# Mutational analysis of a minibinder against Mytilus C-type lectin 3

The target was C-type lectin 3 from Mytilus.

Target sequence: MSIATYSISLLVLSTLSVSLCQAGCPYTFKLHGDYCYRIFSKVRASWFEAKTYCNVAGGDLATIESKEEELYIESELRKEHGNVSAGTPENYWLDGSDILTEGEWRWMSEEGESRLITGYTRWAPGQPDNAGTQEHCLEIRYTFGVLWNDYQCQVQQNFICKSSNGFETGIIG

Starting binder sequence: NPDLRRLKKRKVRTKRRVREMAPTFTPDELGIGIPLMTKALELGFQLAKTDDPEEIRRIVAELEAVLEEAERRLREKAQ

All structures and effects reported here were computed by structure prediction rather than measured.

## The ends of the helices and their connecting loop

Round 1 introduced R19->E/A22->E/P23->N into binder helix 1. R19 had formed a salt bridge with target E111, A22 had grazed target V56, and P23 had grazed target N55 and V56. Modeling suggested that the binder lost affinity, so the starting design remained the current lead. The binder shifted, and none of the new residues held a contact. Losing the salt bridge may have contributed.

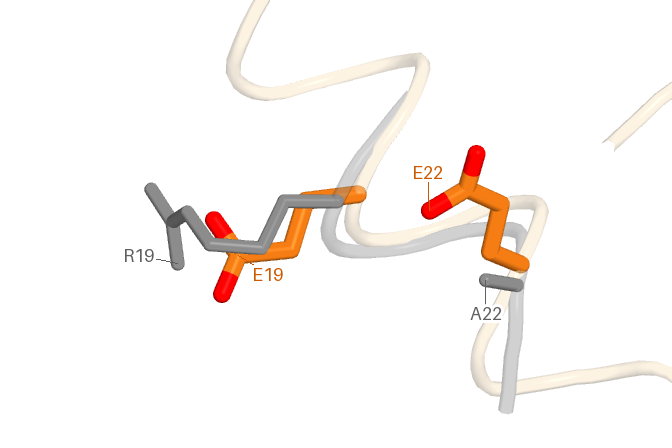
R19->E and A22->E, with the old binder overlaid on the new pose, old side chains gray and new ones orange (target residues, blue elsewhere, are out of range). These views use one predicted model apiece and draw its polar contacts as dashes; the text goes by what most predictions agree on, which may be fewer bonds.

Round 2 tested F25->L/L30->Y/I34->Y. Loop residue F25 had rested on target V56, which L30 of helix 2 only brushed, and I34 had lain against target Y53. Predicted affinity was severely compromised. All three new residues met target Y53 in a shifted pose, and binder K11 replaced R19 as the partner of target E111. The bulky tyrosines may have forced a poorer fit.

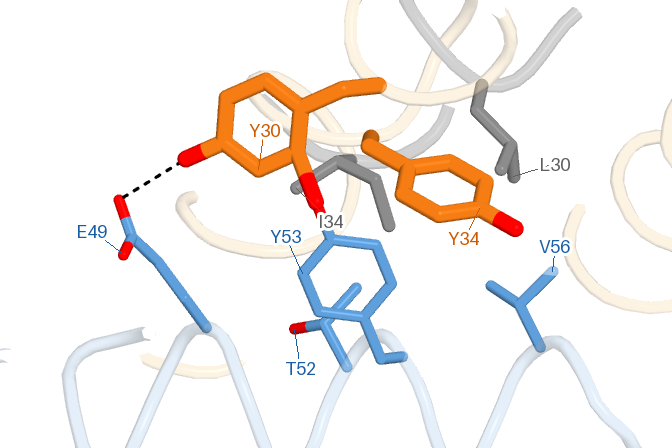
L30->Y and I34->Y with target E49, T52, Y53 and V56.

## The binding face of helix 2

Round 3 combined I34->A/L41->A/K49->H. I34 had contacted target Y53, L41 target F48 and K51, and K49 target L100. The variant's predicted affinity decreased sharply. No reliable binding pose emerged, plausibly because the alanines removed much of the helix's nonpolar contact surface.

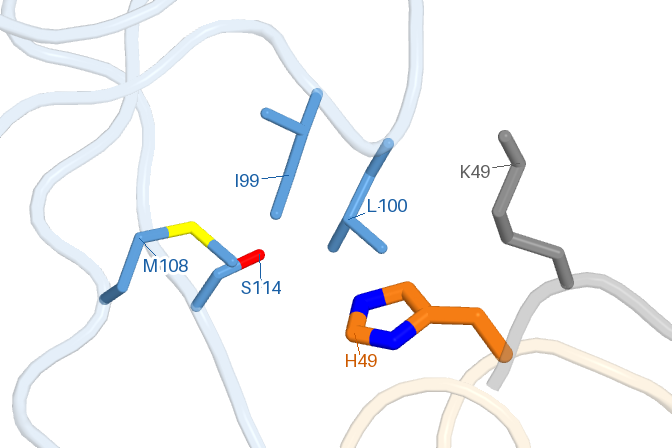
K49->H overlaid on the earlier pose, with target I99, L100, M108 and S114.

Round 4 made F25->L/E42->D/F45->L. F25 had touched target V56 and E42 target F48, while F45 had sat among target W47, F48, K51, I99 and M108. Modeled binding appeared greatly diminished. The binder could not be placed with confidence. All three side chains were smaller and may have left gaps, but their effects were not separable.

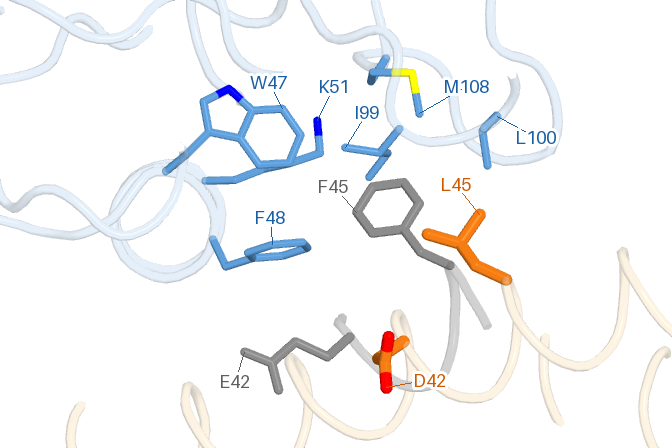
F45->L and E42->D overlaid on the earlier pose, with target W47, F48, K51, I99, L100 and M108.

Round 5 introduced K8->E/P35->R/E42->M. K8 in helix 1 and P35 in helix 2 had lacked stable contacts, and E42 had lain against target F48. The variant was predicted to outperform the starting design and became the current lead.

M42 kept the contact with target F48, R35 made none, and E8 sat near the like-charged target E111. In the shifted pose, binder K15 reached target N55, and binder R19 and I34 reached target V56. R19 lost its salt bridge, and F45 its contact with target K51. Methionine probably suited the aromatic ring better than glutamate, and removing proline may have steadied the helix, but no mutation was tested alone.

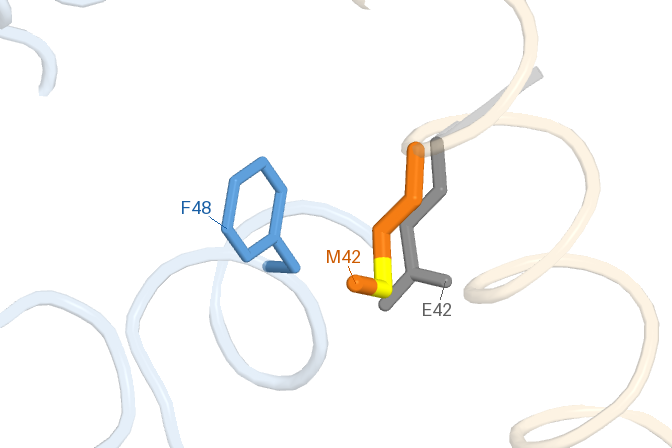
E42->M with target F48.

Round 6 tested F45->L, at a residue then surrounded by target W47, F48, I99 and M108. The binder showed a large computed loss in affinity relative to the current lead. Its pose became uncertain, suggesting that this hydrophobic pocket needed the broad aromatic ring.

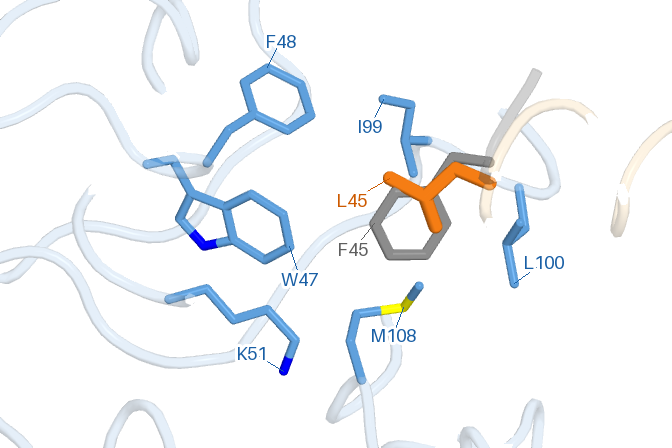
F45->L with target W47, F48, K51, I99, L100 and M108.

Round 7 made L41->F, where leucine had fitted against target F48 and K51. Modeling suggested that the binder lost much of its affinity. No dependable pose was found, perhaps because the rigid ring was too large for the space.

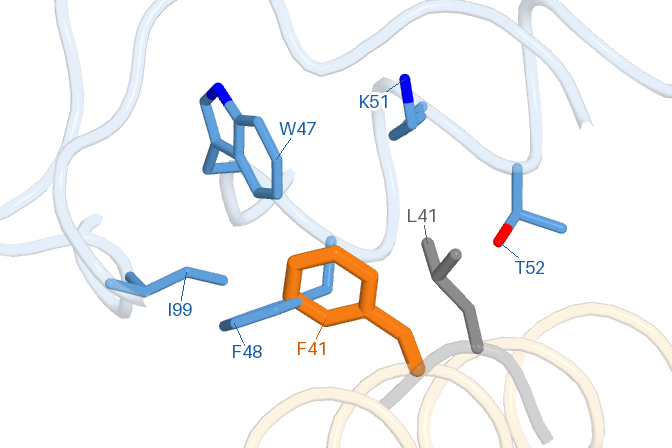
L41->F overlaid on the earlier pose, with target W47, F48, K51, T52 and I99.

## The middle of helix 1

Round 8 introduced K15->L. The lysine had touched target N55 and formed a salt bridge with target E111. Predicted affinity improved, and this variant became the current lead. L15 lay against target N55 and E110, while binder K49 lost contact with target L100. Compact nonpolar packing was apparently worth more here than the salt bridge.

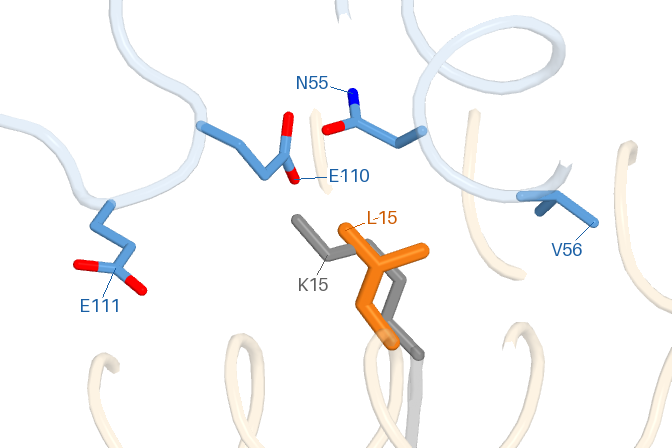
K15->L with target N55, V56, E110 and E111.

Round 9 combined V12->Y/L15->E/M42->I. V12 had contacted target E111, L15 target N55 and E110, and M42 target F48. The variant's predicted affinity decreased. In a shifted pose, Y12 added a hydrogen bond to target E111 and I42 stayed on target F48, but E15 held no contact. The acidic target residues E110 and E111 may have repelled it.

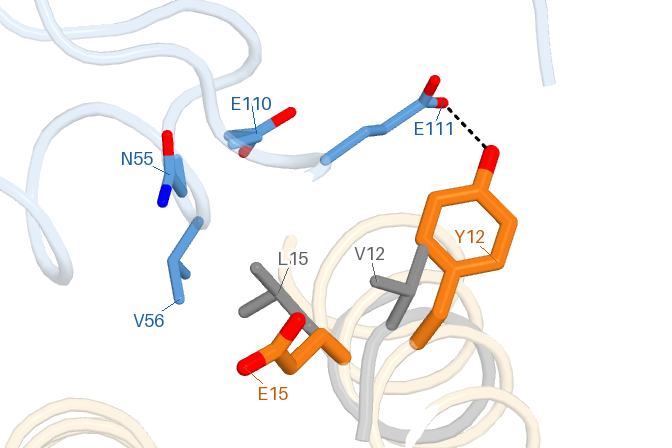
V12->Y and L15->E with target N55, V56, E110 and E111.

Round 10 tested L15->F/R19->H/M42->F. L15 had rested on target N55 and E110, R19 on target V56 and G58, and M42 on target F48. Modeled binding appeared strongly diminished. Yet F15 touched target T52 and N55, the other two positions kept their partners, and H19 added a hydrogen bond to the backbone of target V56. The contacts did not explain the loss.

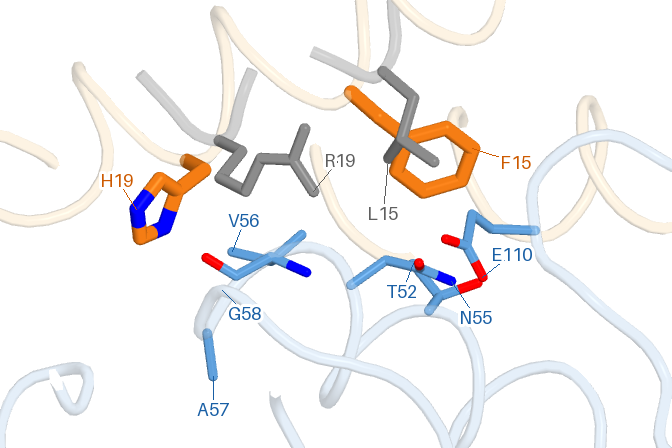
R19->H and L15->F with target T52, N55, V56, A57, G58 and E110.

## Positions around target V56

Round 11 made L30->Q, at a helix 2 residue that had only skimmed target V56. The current lead was predicted to remain the better binder. Q30 made no lasting contact, suggesting that leucine's light nonpolar touch had some value.

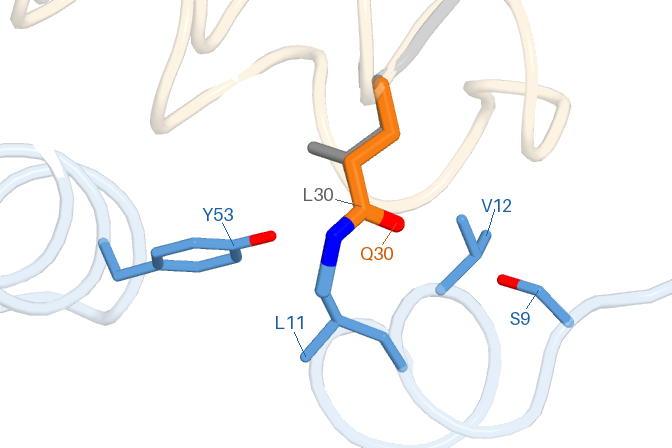
L30->Q, with the old binder overlaid on the new pose and target S9, L11, V12 and Y53 drawn.

Round 12 tested L30->V at the same marginal contact with target V56. The binder showed a computed loss in affinity relative to the current lead. V30 also held no contact, so nonpolar character alone seemed insufficient. Leucine's shape may have helped it reach the target or support the binder's own fold.

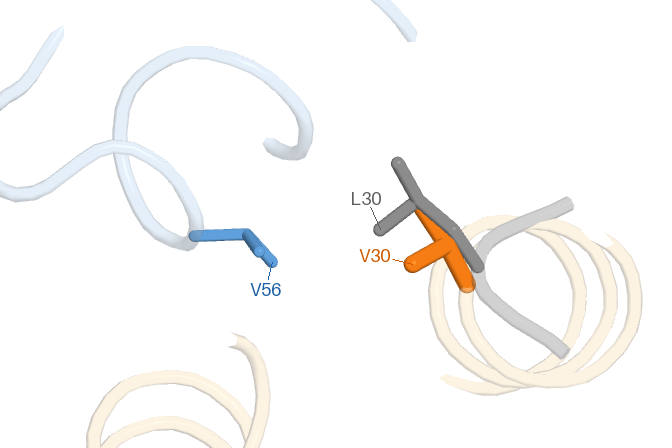
L30->V with target V56.

Round 13 introduced R19->H/L41->F/F45->E. R19 had contacted target V56 and G58, L41 target F48 and K51, and F45 target W47, F48, I99, L100 and M108. Modeling suggested a large loss of affinity. No reliable pose remained. L41->F had already been costly alone, and a charge in the hydrophobic pocket was probably unfavorable too.

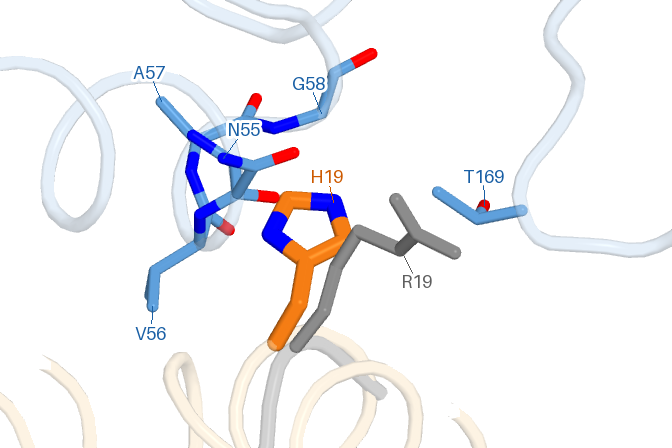
R19->H overlaid on the earlier pose, with target N55, V56, A57, G58 and T169.

Round 14 made R19->N, where arginine had lain along target V56 and G58. Predicted affinity was severely compromised. The binder's placement became uncertain, suggesting that arginine's reach or charge mattered even without its original salt bridge.

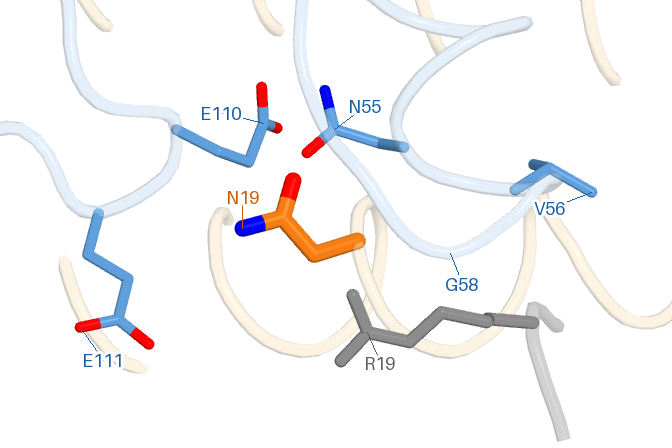
R19->N overlaid on the earlier pose, with target N55, V56, G58, E110 and E111.

Round 15 combined R19->N/A22->F/I34->S. R19 had touched target V56 and G58, A22 had grazed target V56, and I34 had covered target T52, Y53 and V56. The variant's predicted affinity decreased steeply. Again no dependable pose emerged. R19->N alone could account for this, leaving the other mutations' effects unknown.

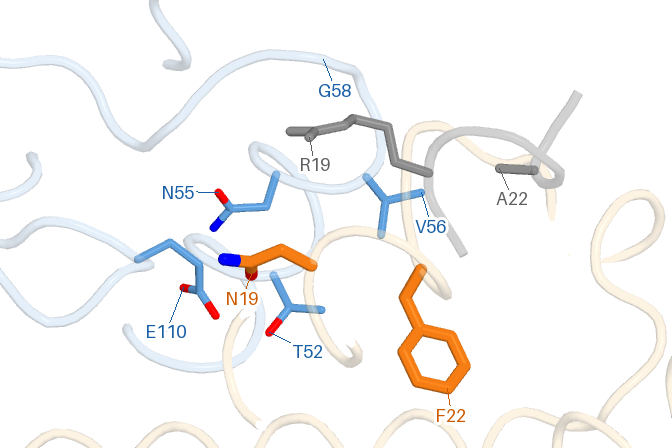
R19->N and A22->F overlaid on the earlier pose, with target T52, N55, V56, G58 and E110.

## The complete interface

The best design was the round 8 variant, carrying K8->E/K15->L/P35->R/E42->M. It was predicted to bind far better than the starting design.

Final binder sequence: NPDLRRLEKRKVRTLRRVREMAPTFTPDELGIGIRLMTKALMLGFQLAKTDDPEEIRRIVAELEAVLEEAERRLREKAQ

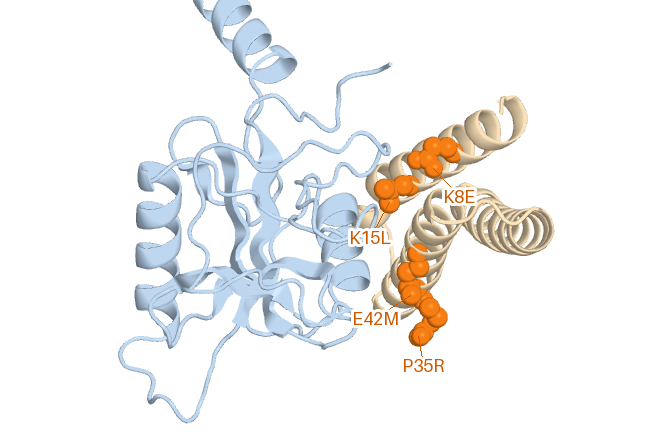
The final complex, with the target pale blue, the binder pale orange and side chains that differ from the start as orange spheres.

The predictions favored a largely nonpolar face on binder helix 2, with aromatic F45 in the pocket of target W47, F48, I99, L100 and M108, and aliphatic L41 against target F48 and K51. I34 and M42 extended this face, although they were varied only in combination. Binder T38, never mutated, hydrogen-bonded to target T52, and binder K49 to the backbone of target I99.

Around target N55, V56 and G58, the predictions favored leucine at binder positions 15 and 30 and a long arginine at 19. They argued against shrinking F45, enlarging L41 or shortening R19 and, less directly, against acidic residues at binder positions 15, 19 and 45.